Minibinder mutations against a fungal PSP1 C-terminal domain-containing protein

The target is a PSP1 C-terminal domain-containing protein from Fungi incertae sedis.

Target sequence: MGKGVLLQNFKDSSSLYRVEFKAGRTEMCYVMEGPQSPKVGDLVIVEADRGRDLGTVIADSLTPDEVLATLSETTEDDKFLHPKDVHVKRLYRIATPNEINTLSLKEQDEAKALAVCQTKLKQKNMAMEVVNAEYQWDRRKLTFYFVAEQRIDFRELVRELFKIYKTRIWMCAVKTTESNE

Starting binder sequence: SFWDLLARLSSRLIMRIFYDFAEEEGYDEERFREVYGNQDDDEIFEALSESLREFLRRYFRERGYDLEDEEVRELIEELVEFLAYQMIVQFGSQ

Predicted starting complex, target first:
């Protein structure tokens, strides 16, 4: 399922990583013991929702306490972030050149998906704005990031998008000021 | 905006809550259809909303949150609606 491992299960001597994806989305990661030791700047394959994702290491050598401190400082929403809910995803390996070469097509496909969703929202006269689209690297999930000022029932939109993309569609609410792309 | 509190949670946390609820209820597509087979989406939404509210109140209480805090109560209601929609589209191919 890609739930990861609870942060509280890691010893203080653990060395953890922060991996970045689209639009500032990050995950905390660990490696199993082995010959690879990823470094900041490496492109890596990580555990994801029923599959695998590809991201960039933006921090290494983090202790569990440093992970908690970073999350506390960067979210401003620490009231709703409980340490028992923090999970660490497995970092499998450094990505191959062939895998890295697929990223430009992924970005093109995300841009196309965003435009399709925006067109459907206009046709349906829905009071919501989709601001970004992100594929999981293995194409098993497509996420649409949106803002809305009022209650919106997105069930039919998701069903229509599923008919087009034949992949799991996830809607993700974001703050009105957090679009970074 | 209506979903401002929900938007403060990471998508990863929301998905974990989604799967934890599905696991507690034993839902996969087959079980979901067995439970809700002949109900329409609105009937399913109302039933799921009730179950989700009970689950989420326990979830937040176990984590030390004050269920009388207005922000916590509002967040739970946002999550109930959002997760009910997600459950229906993810499992409800009837």
């Amino acid at each position: 399922m890609g739930k990861g491992v609870l942060l509280q299960n890691f010893k203080d001597s653990s060395s953890l990583y922060r991996v970045e994806f689209k639009a500032g989305r990050t995950e905390m990661c660990y490696v199993m013991e082995g010959p690879q030791s990823p470094k900041v700047g490496d492109l890596v394959i990580v555990e994801a929702d029923r599959g695998r994702d590809l991201g960039t290491v933006i921090a290494d050598s983090l202790t569990p306490d440093e992970v908690l401190a970073t999350l506390s400082e960067t979210t401003e929403d620490d009231k709703f972030l409980h340490p028992k809910d923090v999970h660490v995803k497995r970092l499998y390996r450094i990505a191959t050149p062939n895998e890295i070469n697929t990223l430009s097509l992924k970005e093109q496909d995300e841009a196309k998906a965003l435009a399709v969703c925006q067109t459907k929202l206009k046709q349906k006269n829905m009071a919501m704005e989709v601001v970004n689209a992100e594929y999981q690297w293995d194409r098993r999930k497509l996420t649409f990031y949106f803002v809305a000022e009022q209650r919106i029932d997105f069930r039919e939109l998701v069903r229509e998008l599923f008919k087009i993309y034949k992949t799991r569609i996830w809607m993700c609410a974001v703050k009105t000021t957090e679009s970074n792309e | 905006s209506f979903w401002d509190l929900l938007a403060r949670l990471s998508s990863r946390l929301i998905m974990r809550i989604f799967y934890d609820f599905a696991e507690e209820e034993g839902y996969d597509e087959e079980r979901f259809r067995e439970v809700y087979g002949n109900q329409d989406d609105d009937e399913i939404f109302e039933a799921l909303s009730e179950s989700l509210r009970e689950f989420l109140r326990r979830y937040f209480r176990e984590r030390g949150y004050d269920l009388e805090d207005e922000e916590v109560r509002e967040l739970i209601e946002e999550l109930v609606e959002f997760l009910a929609y997600q459950m229906i589209v993810q499992f409800g191919s009837q």

Nothing here comes from binding measurements; every structure and effect is a prediction.

The first mutant carries W3F, in the binder's N-terminal loop, where Trp3 rests against the target's Phe146, Ile152 and Phe154. With W3F, the binder is expected to bind just as before, so the starting sequence remains the working design. Phe3 keeps Phe146 and reaches Ala148 but loses the other two contacts. A smaller aromatic ring seems adequate for this hydrophobic patch.

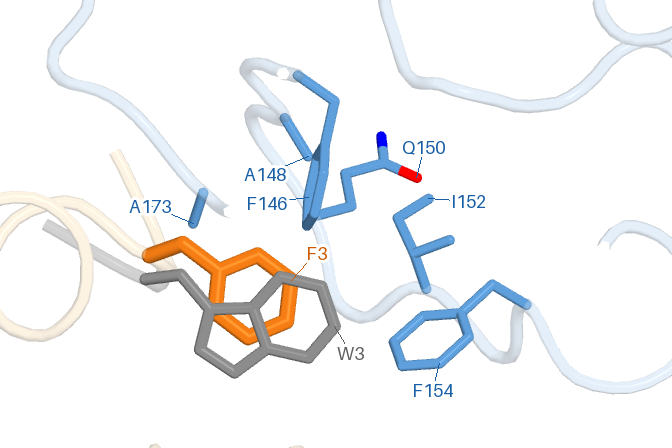
W3F beside target Phe146, Ala148, Ile152 and Phe154, with the old side chain gray, the new one orange and the target's residues blue. Only one of the repeated predictions is pictured each time, with dashes for its possible hydrogen bonds; a bond that most other predictions lack is treated as absent in the text.

The next mutant combines L5E, S11L and R16Y. Binder Leu5, in helix 1, has no lasting target contact, while in helix 2 Ser11 grazes the target's Arg25 and Cys172, and Arg16 lies against its His87. In this binder, the combination is not expected to alter binding, and it is set aside. Glu5 stays clear of the target, Leu11 meets its Thr143 and Cys172, and Tyr16 its Lys3 and His87. The loss of binder Glu23's salt bridge to Lys3 may offset the added packing.

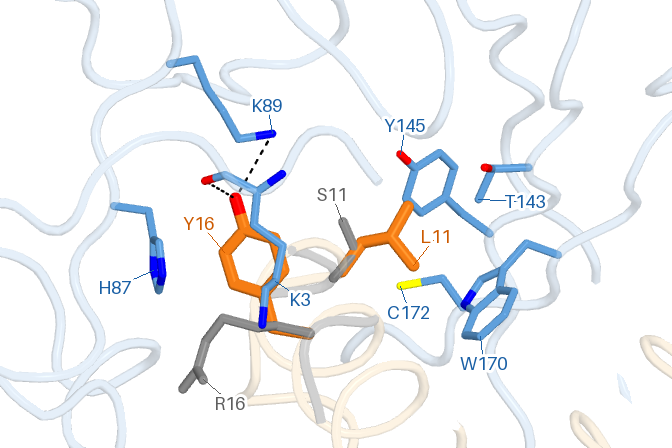
R16Y and S11L near target Lys3, His87, Thr143 and Cys172.

I14F and V89W come together. Binder Ile14, in helix 2, makes no consistent contact, and Val89, in helix 5, sits against the target's Arg155 and Val158. The pair greatly weakens predicted binding and is dropped. Phe14 reaches target Trp170, but Trp89 retains only Val158, and binder Tyr59 loses its hydrogen bond to target Asp85. Tryptophan may be too bulky against the target helix, though Phe14 could share the blame.

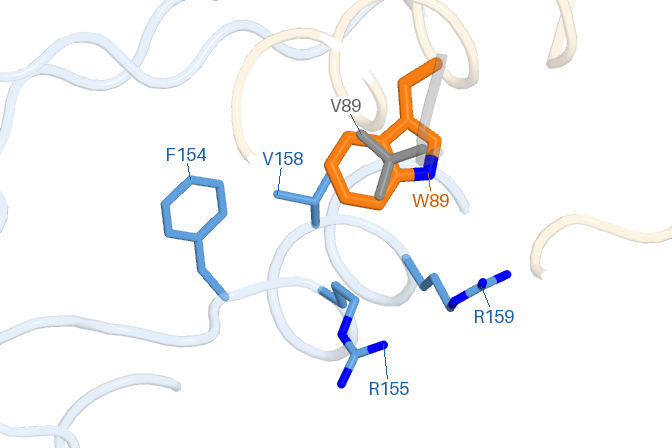
V89W with target Phe154, Arg155, Val158 and Arg159.

R8Y replaces a helix 1 arginine that touches the target's Asp77 and Lys175 and forms a salt bridge with the aspartate. The computed outcome for target engagement is no change, and Arg8 stays. Tyr8 touches both residues without the charge pair, which suggests that this salt bridge contributes little.

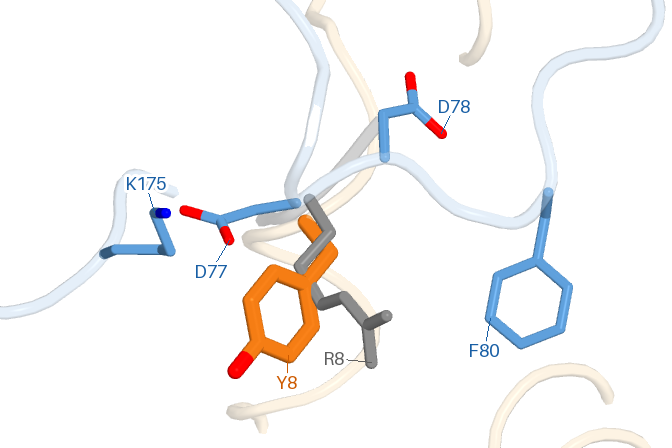
R8Y among target Asp77, Asp78, Phe80 and Lys175.

L75V, E81H and Y85H all fall in helix 5. Binder Leu75 contacts the target's Phe80, Glu81 pairs with its Arg151, and Tyr85 lies along Asp153, Phe154 and Arg155. Compared with the working design, this mutant is predicted to have lower affinity and is not kept. All three positions retain their neighbors, and His85 adds a hydrogen bond to Arg155, but the Arg151 salt bridge disappears. That loss, or the smaller side chains at 75 and 85, could account for the decline.

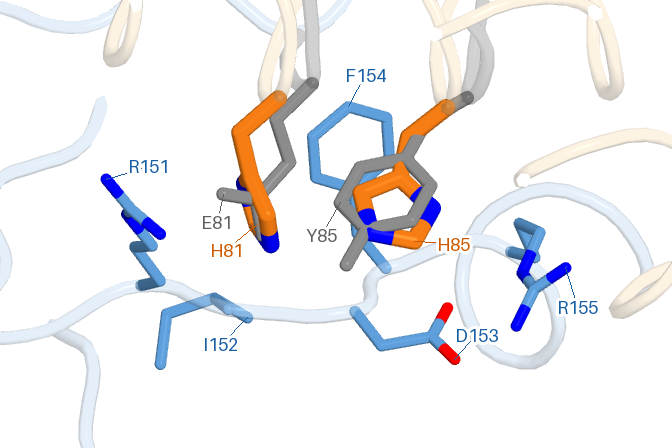
Y85H and E81H alongside target Arg151, Asp153, Phe154 and Arg155.

Another mutant pairs F45E with Y85F. Binder Phe45, in helix 4, only brushes the target's Arg155, and Tyr85 covers target residues 153 to 155. Per the model, binding moves sharply downward, and the working design stands. Glu45 gains a salt bridge with Arg155, while Phe85 loses Asp153 and binder Phe82 loses target Phe146. Putting a charge in place of a ring that may support the binder's own fold could be costly, but the two mutations are not tested apart.

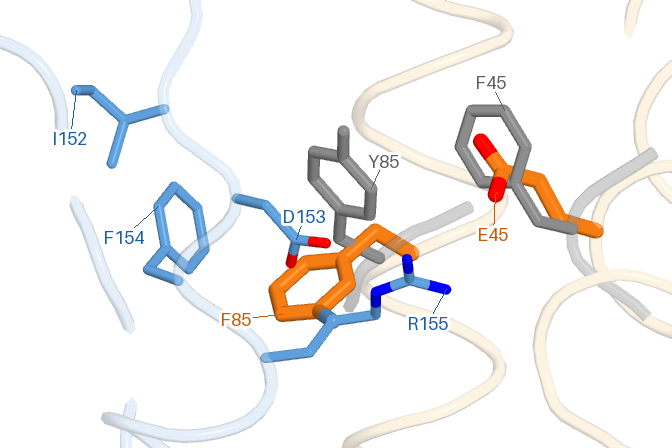
Y85F and F45E near target Asp153, Phe154 and Arg155.

W3Y, M15Q and F82H are made at once. Binder Trp3 contacts the target's Phe146, Ile152 and Phe154, Met15 in helix 2 contacts Trp170, and Phe82 in helix 5 contacts Phe146 and Phe154. With these mutations, the binder is predicted to bind more avidly, and this becomes the working design. Tyr3 fits against Phe146, Ala148, Ile152 and Ala173 and hydrogen-bonds to the Ile152 backbone. Gln15 keeps Trp170 and bonds to target Lys141, while His82 keeps Phe154 and bonds to the target's Met171 backbone. Each adds a hydrogen bond while retaining some packing, a plausible source of the gain, although none can be credited alone.

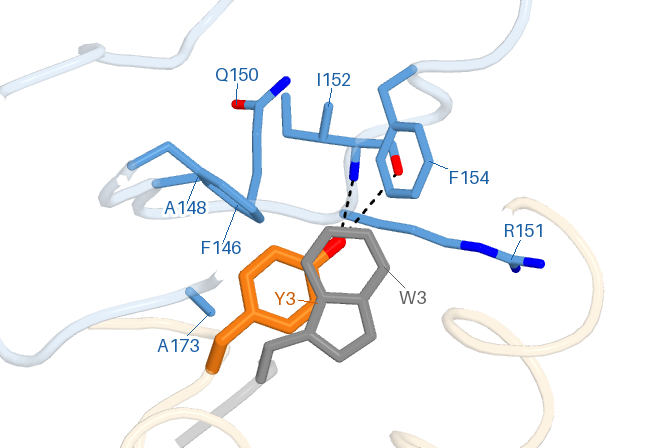
W3Y with target Phe146, Ala148, Ile152, Phe154 and Ala173.

F18Y and Y65M follow. Binder Phe18, in helix 2, leans on the target's Trp170, and the loop residue Tyr65 touches its Phe80 and hydrogen-bonds to the Lys79 backbone. In this binder, the pair makes no difference to modelled binding and is left out. Tyr18 still meets Trp170, and Met65 lies against Lys79 and Phe80 without the hydrogen bond. Nonpolar contact may be enough at position 65.

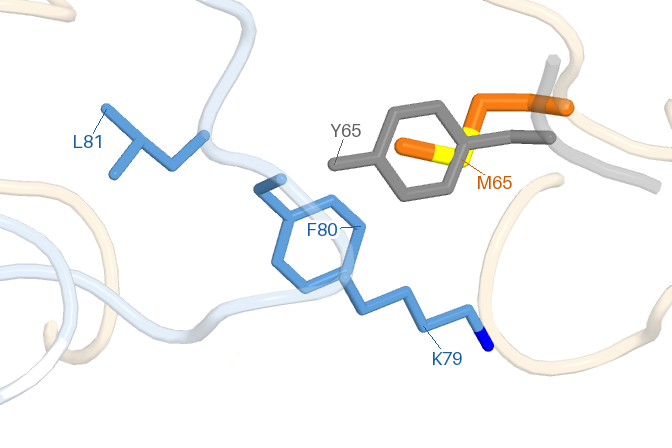
Y65M beside target Lys79, Phe80 and Leu81.

R16N changes a helix 2 arginine that, in the working design, contacts the target's Lys3 and His87 and hydrogen-bonds to the Lys3 backbone. R16N strengthens predicted binding and joins the working design. Asn16 merely touches Lys3, and binder Glu23 loses its salt bridge to that lysine, so the contacts do not explain the gain. Removing a positive charge near Lys3 might help, but the earlier mutant containing the uncharged Tyr16 shows no such benefit.

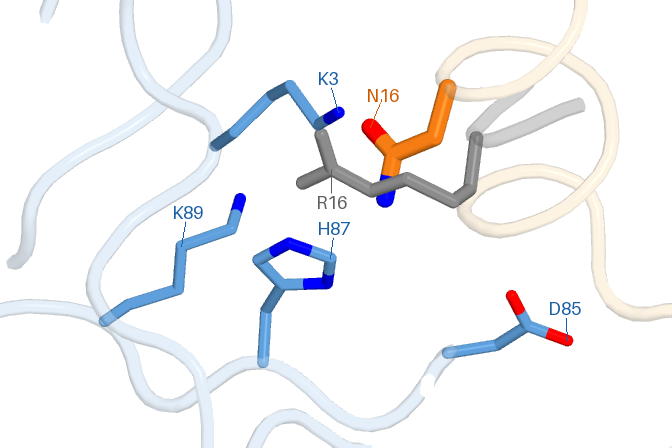
R16N near target Lys3, Asp85, His87 and Lys89.

Y3E is combined with N16S. Binder Tyr3 occupies the patch around target Phe146 and bonds to the Ile152 backbone, while Asn16 touches target Lys3. The predicted outcome for target engagement is a large loss, and neither is adopted. Both new side chains only skim the target, and binder Ser1 and Phe2 lose their hydrogen bonds to its Ala148 backbone. A carboxylate suits a hydrophobic patch poorly, so Glu3 probably loosens the whole N-terminus, though Ser16 may contribute.

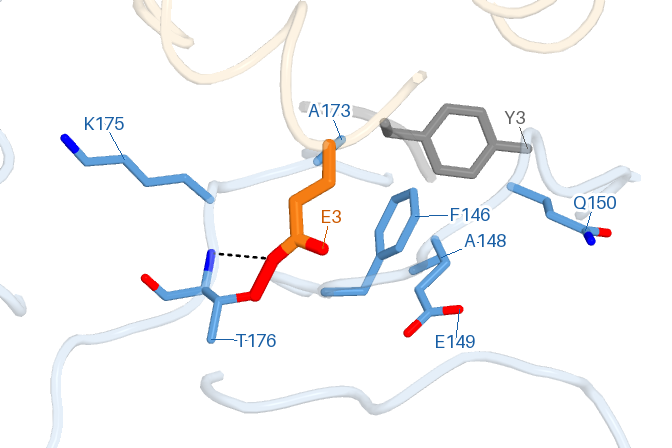
Y3E with target Phe146, Ala148, Glu149 and Ala173.

The next mutant has F2Y and L13Q. Binder Phe2 makes a main-chain hydrogen bond with the target's Ala148 and lies along Glu149, Gln150 and Arg151; Leu13, in helix 2, touches target Asp85. Compared with the working design, the pair is predicted to preserve affinity, and it is not carried forward. Tyr2 reproduces the phenylalanine's contacts, while Gln13 trades Asp85 for target Leu81 and a hydrogen bond to the Phe80 backbone, apparently an even exchange.

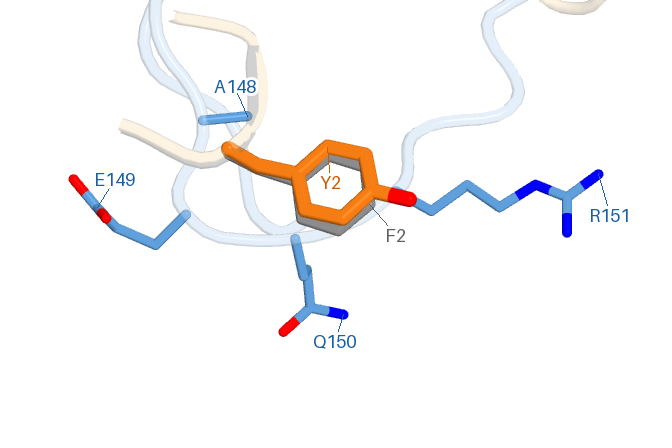
F2Y along target Ala148, Glu149, Gln150 and Arg151.

F2Y appears again with S1G. Binder Ser1 hydrogen-bonds to the target's Ala148 backbone, next to Phe2 and its contacts with target residues 148 to 151. Per the model, binding moves neither up nor down, and the working design is unchanged. Gly1 loses the hydrogen bond and hardly contacts the target, while Tyr2 keeps every partner. The serine's bond seems dispensable, as is plausible at a flexible chain end.

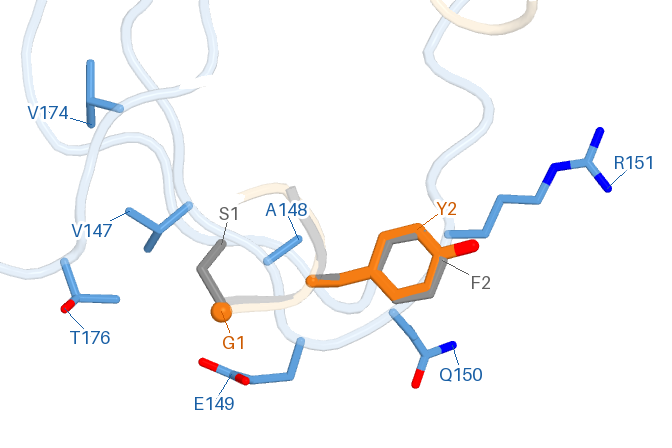
F2Y and S1G near target Ala148, Glu149, Gln150, Arg151 and Thr176.

F2Y is then made alone, adding a hydroxyl to the ring that lies along the target's 148–151 loop. With this mutation, the binder is expected to bind as it already does, and Phe2 stays. The contacts are identical, so the hydroxyl appears to find no useful partner.

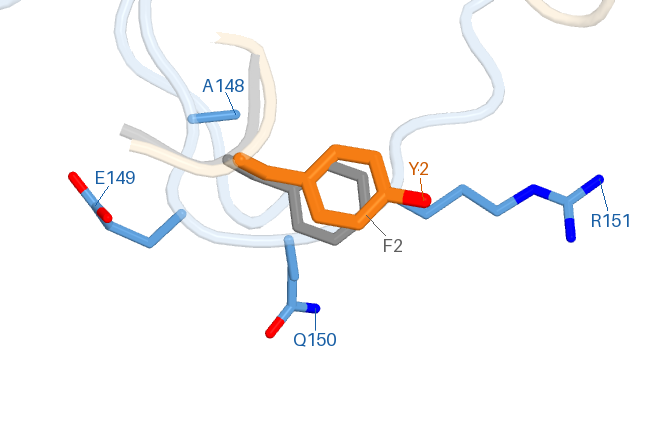
F2Y alone, with target Ala148, Glu149, Gln150 and Arg151.

S11N alters the helix 2 serine that now rests on the target's Cys172. In this binder, S11N has no computed effect on binding and is not retained. Asn11 keeps Cys172 and adds a hydrogen bond to target Trp170. The new bond may only repay the cost of taking an amide out of water.

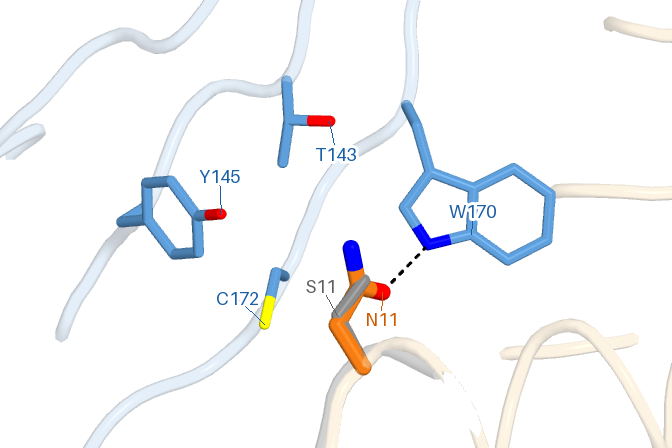
S11N near target Thr143, Tyr145, Trp170 and Cys172.

Q86F replaces a helix 5 glutamine that sits against the target's Phe154 and Trp170 and hydrogen-bonds to the Met171 backbone. The mutation leaves predicted binding unchanged, so Gln86 remains. Phe86 contacts Phe154, Val158, Trp170 and Met171, but the hydrogen bond goes, as does binder Tyr3's packing against target Ile152. The extra hydrophobic contact may just balance these losses.

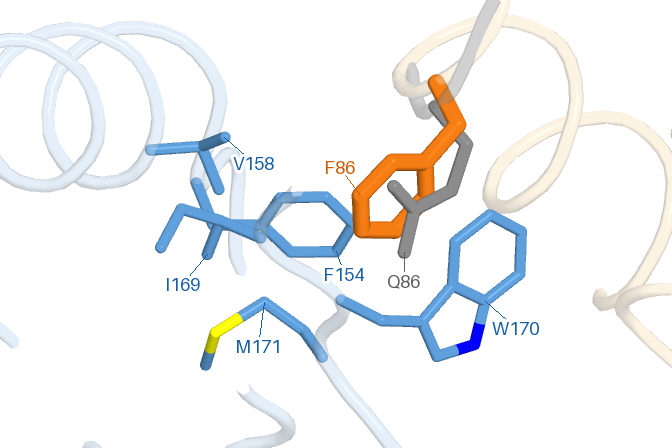
Q86F among target Phe154, Val158, Trp170 and Met171.

F2Q, Y59F and V72I form the next mutant. Binder Phe2 follows the target's 148–151 loop, Tyr59 in helix 4 hydrogen-bonds to its Asp85, and Val72 in helix 5 grazes its Phe80. The modelled outcome for target engagement is no change, and all three are set aside. Gln2 keeps the same partners, suggesting that the main-chain bond matters more there than a ring. Phe59 loses its bond to Asp85 while Ile72 settles against Phe80, and these effects may cancel.

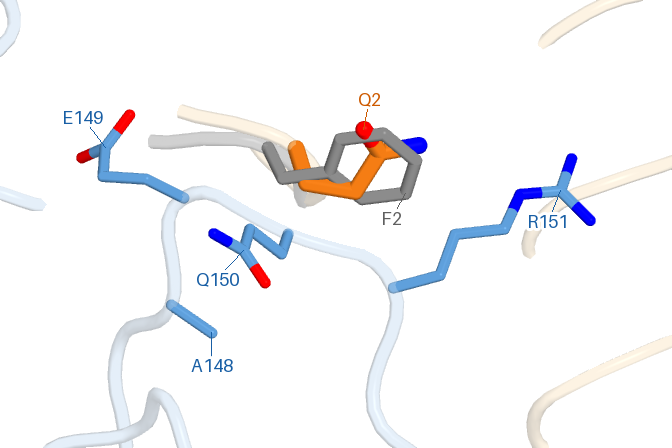
F2Q along target Ala148, Glu149, Gln150 and Arg151.

L13Q returns alongside Q86L. Binder Leu13 touches the target's Asp85, and Gln86 contacts its Phe154 and Trp170 and bonds to the Met171 backbone. Compared with the working design, the pair is predicted to enhance affinity, and both are kept. Gln13 moves to target Leu81, and Leu86 holds both aromatic contacts without the hydrogen bond. Elsewhere, binder Tyr19, His82 and Val89 pick up target Trp170, Phe146 and Arg159, respectively. Leucine may suit this hydrophobic site with less crowding than phenylalanine. The earlier neutral mutant containing L13Q points toward Q86L, but that mutation is never tested alone.

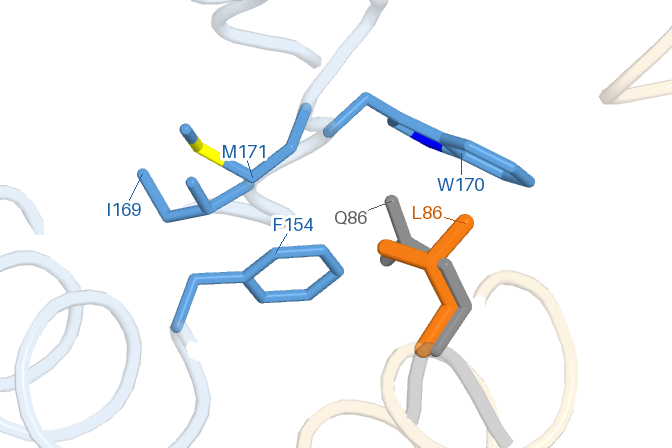
Q86L with target Phe154, Ile169, Trp170 and Met171.

The best design overall carries W3Y, L13Q, M15Q, R16N, F82H and Q86L. It is predicted to bind far better than the starting binder, and its interface is modelled with confidence.

Final binder sequence: SFYDLLARLSSRQIQNIFYDFAEEEGYDEERFREVYGNQDDDEIFEALSESLREFLRRYFRERGYDLEDEEVRELIEELVEHLAYLMIVQFGSQ

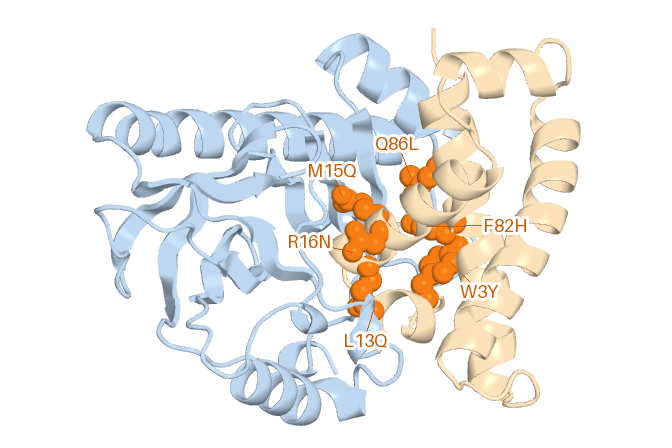
The final complex, with the target pale blue, the binder pale orange and the side chains that differ from the start as orange spheres.

The predictions favor a binder that covers the target's Phe146, Phe154 and Trp170 and hydrogen-bonds to nearby polar groups. In the binder, that means an aromatic residue at position 3, with Tyr3, Gln15 and His82 favored as a set, and a medium-sized hydrophobic residue such as leucine at 86, favored together with Gln13. Asparagine is preferred to arginine at 16. Binder Glu81, Tyr85 and Val89 carry the contact with the target's 151–159 stretch, and Tyr65 and Leu75 cover its Phe80. Binder positions 1, 2, 8 and 11 tolerate substitution with little predicted effect.

The predictions argue against an acid at binder position 3 or 45, a bulky ring at 89, and replacing Glu81 or Tyr85, although each warning comes from a mutant with several changes. An added salt bridge or hydrogen bond is not in itself enough to improve predicted binding.